Editing a nanobody against a RelE/ParE family toxin

The target is a type II toxin-antitoxin system RelE/ParE family toxin from Bacillota: MCYEVIPTDKFISDLKFYINKRKYKHIDDDVDIVVEQLEKGVLVGDTINDIKLPNGEDAFKARAKNTDTRVGQSNGYRIIYYVIQNEKTIFLLTVYYKKDDNRIPSKNEIIEIINEFYS

The starting binder is a nanobody of 123 residues: QLQLVESGGGLVQAGGSLRLSCTASGFAWLMGWFRQGPGKEREFVASIAFLGSRTNYADSVKGRFTISRDNAKNTLYLQMNSLKSEDTAVYYCAANDEAYGEYGLPEGTVKYWGKGTRVTVSS

Residues are numbered sequentially along each chain, without an antibody scheme. All structures here are modelled, and all effects on binding are predicted from them rather than measured.

The site spans helices and neighbouring strands of the target. Binder Phe27, Trp29 and Phe50 cover a largely nonpolar patch formed by target Pro7, Ile12, Leu15, Lys16 and Ile19. Around it, binder Asp97 pairs with target Lys16, binder Arg54 pairs with target Glu39, and binder Tyr103 hydrogen-bonds to the backbone of target Val5. Each mutant is built on the best design so far, called the incumbent, and every edit is to the binder.

How should the p.Trp29Phe + p.Tyr100Arg mutant be ranked against the starting design? Far below it in predicted binding. Binder Trp29 originally rests on target Pro7, Ile12 and Leu15, and binder Tyr100 on target Asp9. The mutant cannot be placed reliably on the target. Either the smaller ring or the new charge could be responsible, and neither is kept.

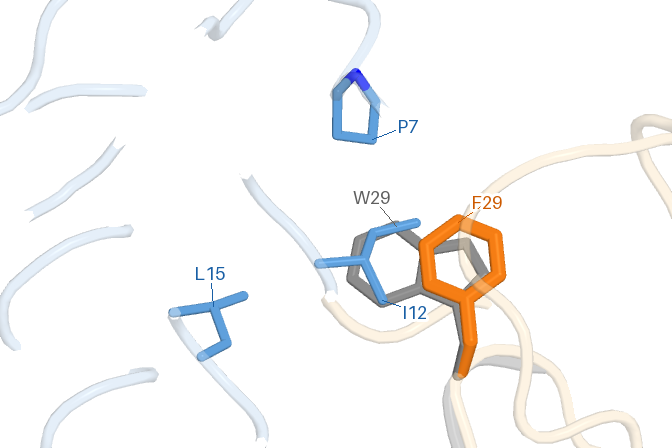
The p.Trp29Phe edit laid onto the earlier pose, with the old side chain gray, the new one orange, and target Pro7, Ile12 and Leu15 blue. Dashes in these pictures mark polar contacts in a single prediction; some don't hold up in repeat predictions, and the text doesn't count them.

What does p.Trp29Phe alone do to affinity? It is predicted to reduce it sharply. Again no dependable pose emerges, so this edit suffices to undo the starting interface. In this background, phenylalanine may cover too little of the nonpolar patch that tryptophan spans. The starting design stays.

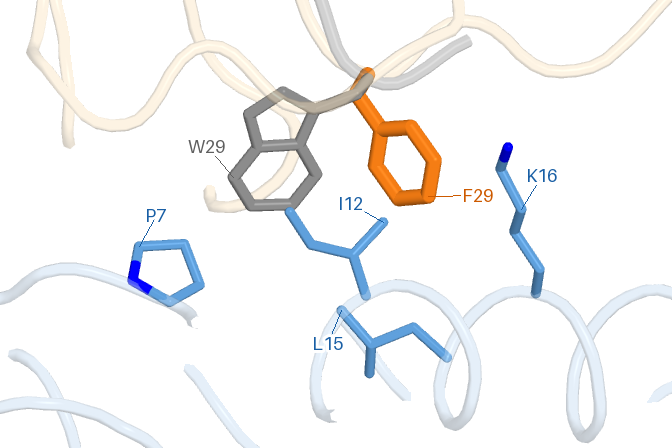
The p.Trp29Phe edit beside target Pro7, Ile12, Leu15 and Lys16.

Is p.Phe50Arg + p.Gly52Arg an upgrade? Yes, a predicted upgrade, and it becomes the incumbent. Binder Phe50 lies against target Leu15, Ile19 and Asp28, whereas Arg50 keeps only Asp28 and forms a salt bridge with it. Binder Gly52 has no lasting contact, but Arg52 stretches along target Asp32, Val35, Glu36 and Glu39, with salt bridges to the glutamates and a backbone hydrogen bond to Asp32. Binder Leu51 loses its packing on target Asp28, and binder Asn71 its hydrogen bond there. Matching positive side chains to an acidic helix probably outweighs those losses, though neither edit can be credited alone.

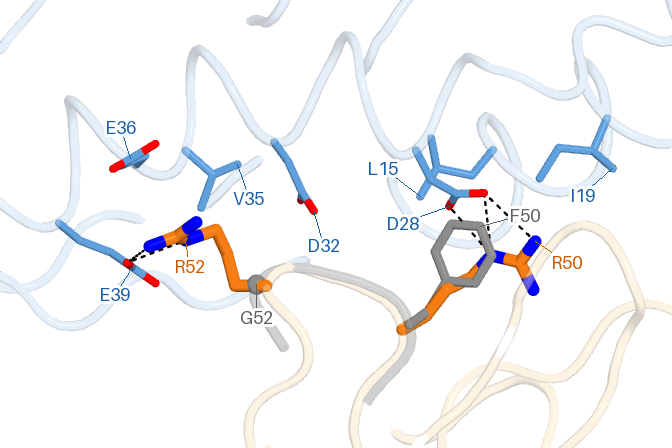
The p.Phe50Arg + p.Gly52Arg edits with target Leu15, Ile19, Asp28, Asp32, Val35, Glu36 and Glu39.

How would p.Tyr103His change the binder's engagement with the target? Predicted engagement is about unchanged. In the incumbent, binder Tyr103 touches and hydrogen-bonds to target Glu4, while histidine finds no consistent partner. That contact therefore seems to contribute little here. The edit is not carried forward.

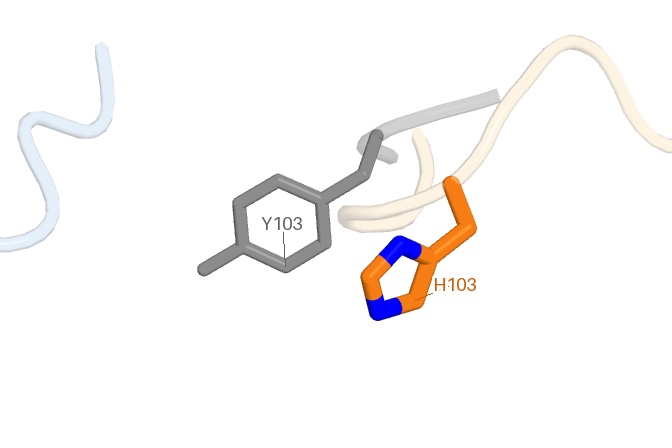
The p.Tyr103His edit, with the old binder laid onto the new pose and no target residue near enough to draw.

Where does p.Arg50Pro + p.Tyr103Asn rank against the incumbent? Far below it, by prediction. Binder Arg50 can no longer pair with target Asp28, the binder ring beside target Glu4 is gone, and no credible complex forms. Proline removes the charge and constrains the backbone, making it the likelier cause, although tolerance of histidine at 103 does not clear asparagine.

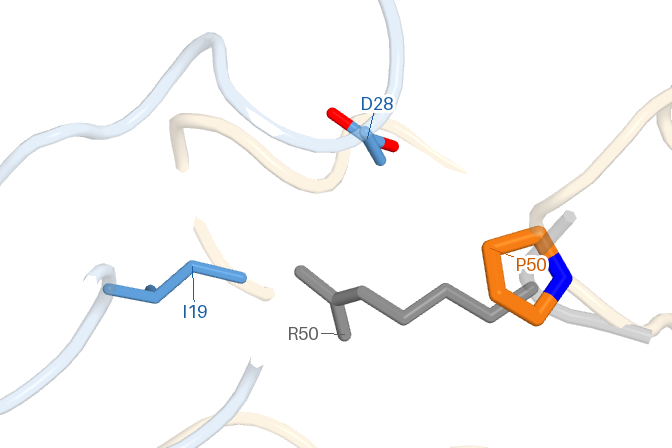
The p.Arg50Pro edit near target Ile19 and Asp28.

What happens to affinity with p.Phe27Met + p.Arg50Tyr? It is expected to fall steeply. Binder Phe27 sits across target Ile12, Leu15, Lys16 and Ile19, and methionine replaces its flat ring with a flexible chain. Tyrosine at binder position 50 cannot form the salt bridge to target Asp28. The mutant has no settled placement, and both edits may contribute.

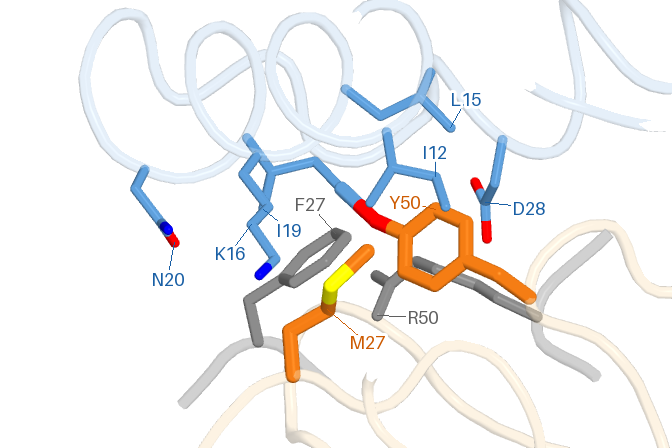
The p.Phe27Met + p.Arg50Tyr edits with target Ile12, Leu15, Lys16, Ile19, Asn20 and Asp28.

Does p.Leu51Lys + p.Arg54Phe count as an upgrade? No, it is a large predicted downgrade. Binder Leu51 touches target Phe11 in the incumbent. Its replacement, Lys51, pairs with target Glu39, the former partner of binder Arg54, while Phe54 makes no stable contact. The binder shifts, and its Arg52 leaves target Asp32 and Val35 and gains a salt bridge to target Asp29. Other gains, including a backbone hydrogen bond between binder Phe27 and target Asn20, apparently fail to offset the disturbed fit.

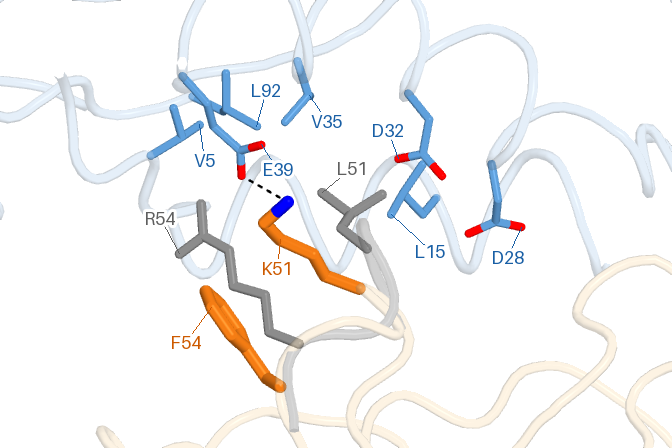
The p.Leu51Lys + p.Arg54Phe edits with target Val5, Leu15, Asp28, Asp32, Val35, Glu39 and Leu92.

How would p.Trp29Phe + p.Glu98Tyr alter engagement? It strengthens predicted engagement, and both edits pass into the incumbent. Binder Phe29 keeps tryptophan's contacts with target Pro7 and Ile12 but loses Leu15. Binder Glu98 holds a negative charge near target Asp9, whereas neutral Tyr98 just grazes Asp9 and Ile12. Elsewhere, binder Tyr103 gains contact with target Pro7, and binder Arg54 loses its bridge to target Glu39. Relief of repulsion is a plausible reason for the gain, but no mutant isolates it. Phe29 was damaging in the starting design, so its effect evidently depends on the residues around it.

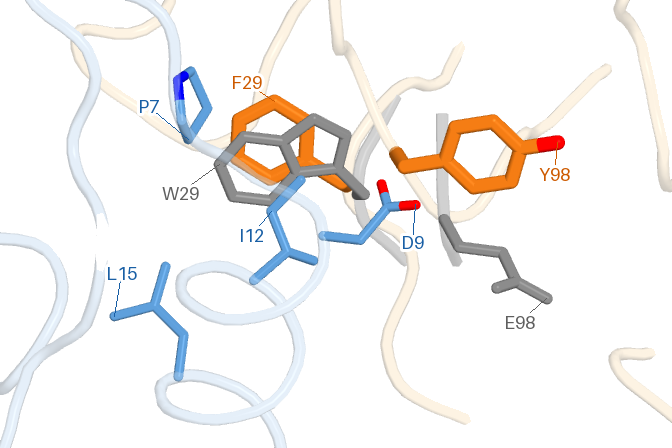
The p.Trp29Phe + p.Glu98Tyr edits beside target Pro7, Asp9, Ile12 and Leu15.

How should p.Tyr100Ile be ranked against the incumbent? About level with it in predicted binding. Binder Tyr100 now leans on target Phe91 and Phe117, and isoleucine holds no regular contact with the target. This aromatic packing appears dispensable, but the swap brings no clear gain and tyrosine stays.

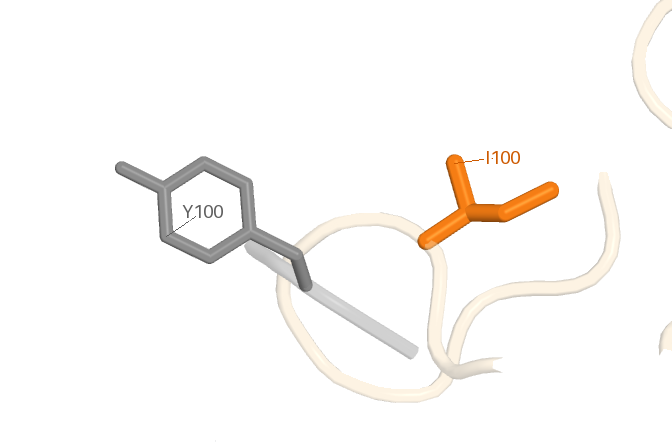
The p.Tyr100Ile edit, with the old binder laid onto the new pose and no target residue within drawing range.

What does p.Arg50Asp + p.Tyr100Arg do to affinity? It greatly reduces predicted affinity, leaving no trustworthy pose. Aspartate puts a negative charge where binder Arg50 pairs with target Asp28, which probably turns attraction into repulsion. Binder Arg100 also replaces the ring lying on target Phe91 and Phe117, so this mutant cannot separate the two effects.

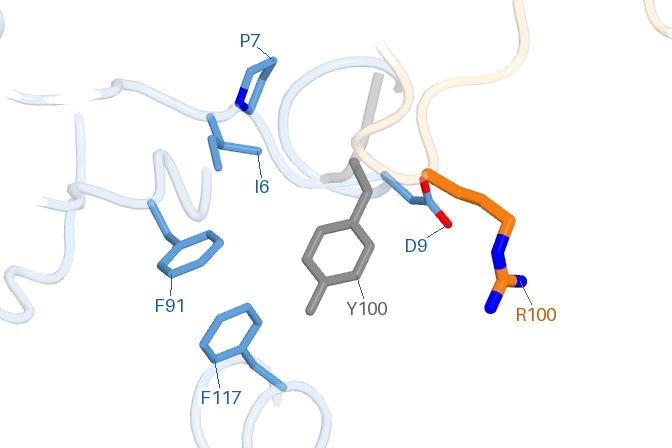
The p.Tyr100Arg edit with target Ile6, Pro7, Asp9, Phe91 and Phe117.

Is p.Phe27Arg + p.Tyr98Asn an upgrade? No, it is a severe downgrade in the modelling, and the binder's position becomes uncertain. Binder Tyr98 only brushes target Asp9 and Ile12, while binder Phe27 covers target Ile12, Leu15, Lys16 and Ile19. Placing a charge on that greasy surface is the more likely problem, though asparagine may also cost something.

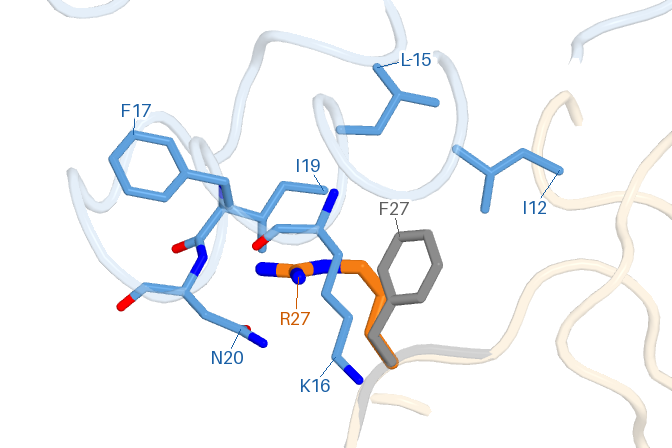
The p.Phe27Arg edit laid onto the earlier pose, near target Ile12, Leu15, Lys16, Phe17, Ile19 and Asn20.

How does engagement respond to p.Leu51Arg + p.Tyr98Arg? It is predicted to weaken drastically. Binder Leu51 now rests on target Pro7, and binder Tyr98 lies at the edge of target Asp9 and Ile12. Long charged side chains may suit these partly nonpolar surroundings poorly, but without a reliable pose there are no new contacts to confirm it.

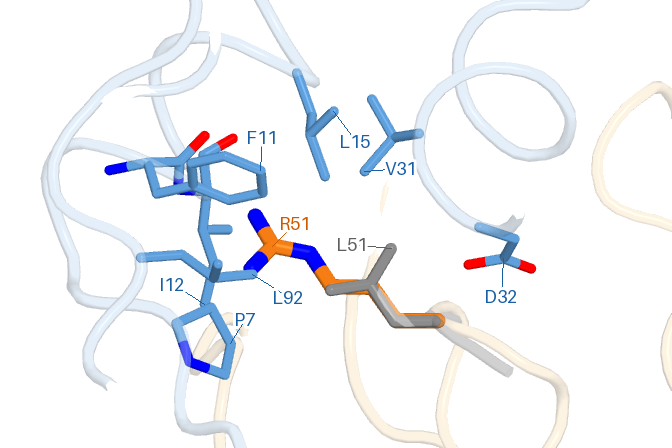
The p.Leu51Arg edit laid onto the earlier pose, among target Pro7, Phe11, Ile12, Leu15, Val31, Asp32 and Leu92.

Where does p.Arg50His + p.Arg52Tyr stand against the incumbent? Far beneath it in computed binding, with no convincing placement. The binder arginines pair with target Asp28, Glu36 and Glu39. Histidine is mostly uncharged at neutral pH and tyrosine is neutral, so the mutant probably loses its charge match to the acidic helix.

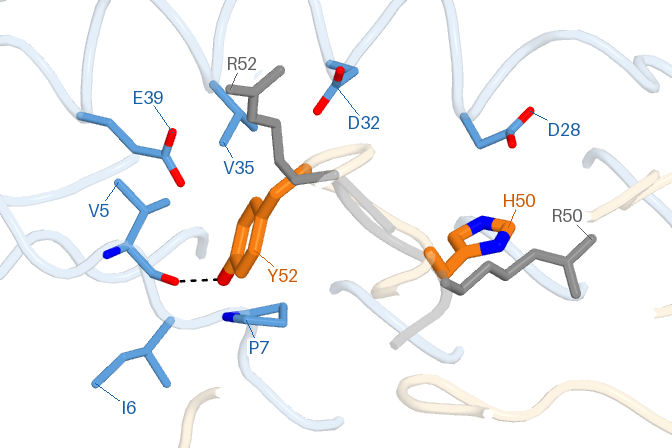
The p.Arg50His + p.Arg52Tyr edits with target residues including Asp28, Asp32, Val35 and Glu39.

What does p.Arg50Asp do to affinity on its own? Predicted affinity drops heavily, and the binder again finds no definite pose. This edit is thus enough for a large loss without p.Tyr100Arg. Trading the salt bridge to target Asp28 for a like charge is the natural explanation.

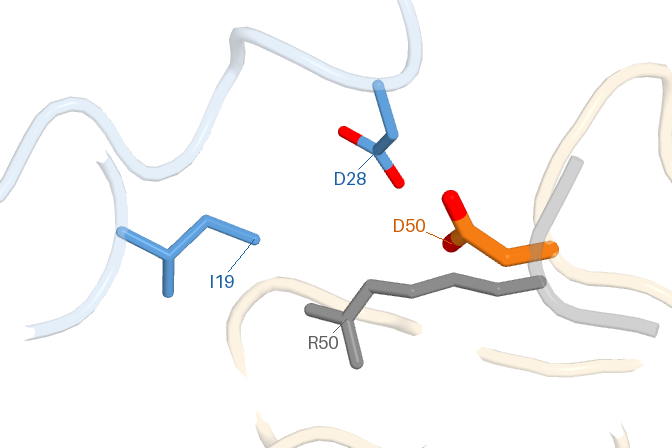
The p.Arg50Asp edit beside target Ile19 and Asp28.

Would p.Arg50Lys + p.Tyr103Leu be an upgrade? No, a major predicted downgrade, with the complex left unresolved. Lysine keeps the charge of binder Arg50, but lacks the reach and forked end that may suit target Asp28. Leucine lacks the ring and hydroxyl of binder Tyr103, which touches target Pro7 and hydrogen-bonds to the Val5 backbone. Either edit could be at fault.

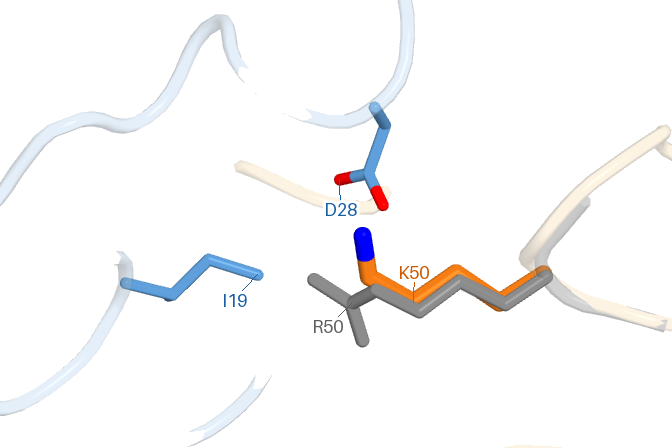
The p.Arg50Lys edit laid onto the earlier pose, near target Ile19 and Asp28.

How would p.Leu51Tyr + p.Arg52Tyr change engagement? It weakens modelled engagement greatly, and no firm pose remains. Tyrosine may be too bulky where binder Leu51 meets target Pro7, and it cannot reproduce the salt bridges from binder Arg52 to target Glu36 and Glu39. The share of each edit is unknown.

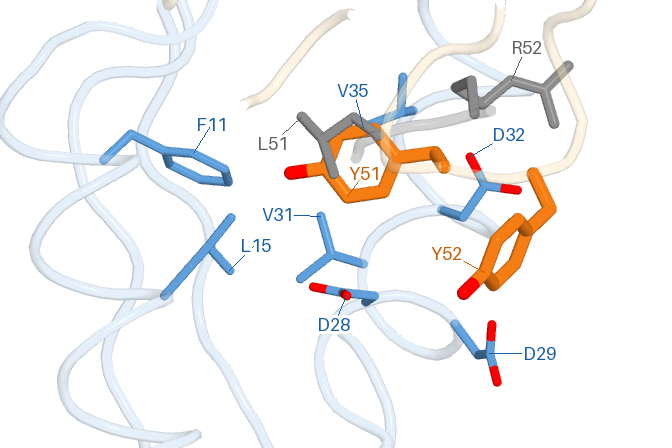
The p.Leu51Tyr + p.Arg52Tyr edits with target Phe11, Leu15, Asp28, Asp29, Val31, Asp32 and Val35.

How should p.Ala99Leu be ranked against the incumbent? Above it in predicted binding, so the edit is kept. Binder Ala99 scarcely reaches target Pro7 and Ile12, whereas leucine settles against Pro7. Binder Tyr98 gains contact with target Ser13, while binder Tyr103 gives up target Pro7. The larger nonpolar side chain probably fills space that alanine leaves open.

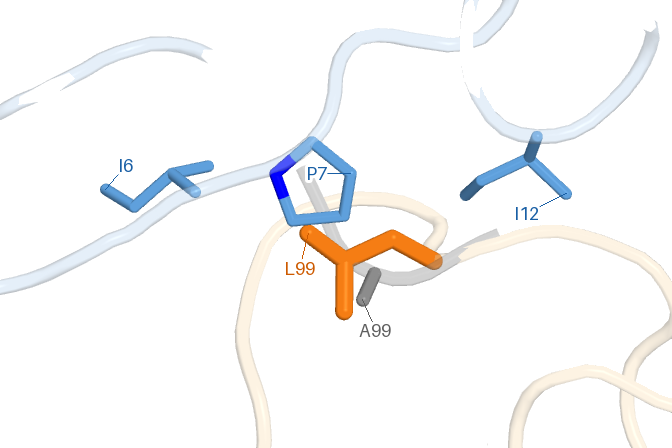
The p.Ala99Leu edit beside target Ile6, Pro7 and Ile12.

The best design overall carries p.Trp29Phe + p.Phe50Arg + p.Gly52Arg + p.Glu98Tyr + p.Ala99Leu. Its interface is confidently modelled, and its predicted binding is far better than that of the starting design.

Its sequence is: QLQLVESGGGLVQAGGSLRLSCTASGFAFLMGWFRQGPGKEREFVASIARLRSRTNYADSVKGRFTISRDNAKNTLYLQMNSLKSEDTAVYYCAANDYLYGEYGLPEGTVKYWGKGTRVTVSS

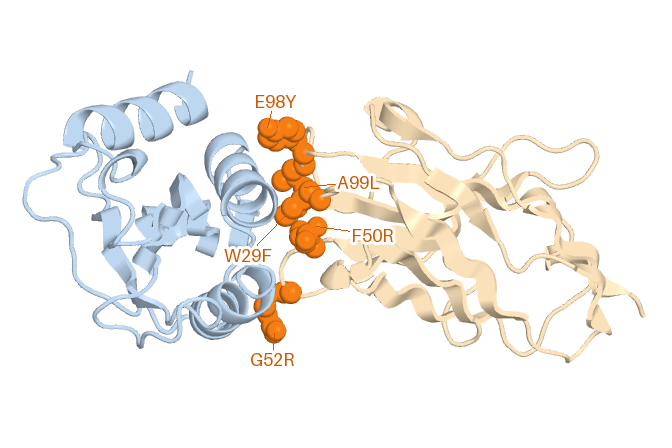
The whole final complex, with the target pale blue, the binder pale orange, and side chains that differ from the start as orange spheres.

What does this target want from a binder? The predictions favor positive charge along its acidic helix and nonpolar cover over the adjacent patch. For the helix, they favor binder Arg50 opposite target Asp28, and binder Arg52 along target Asp32, Val35, Glu36 and Glu39. For the patch, they favor binder Phe27 across target Ile12, Leu15, Lys16 and Ile19, with binder Leu51, Leu99 and an aromatic residue at 29 around target Pro7. Phenylalanine serves at 29 alongside the arginines and a neutral Tyr98, but not in the starting background. Binder positions 100 and 103 look less demanding, at least toward isoleucine and histidine respectively.

The predictions argue most directly against a negative charge at binder position 50, and suggest avoiding one at 98, near target Asp9. Every mutant that replaces binder Phe27, Arg50, Leu51 or Arg52 fares far worse, although nearly all carry a second edit. Mutants adding positive charge at binder positions 27, 51, 98 or 100 also fare poorly, with the same caveat, so positive charge appears to be favored only where it reaches an acidic partner without disturbing the packing.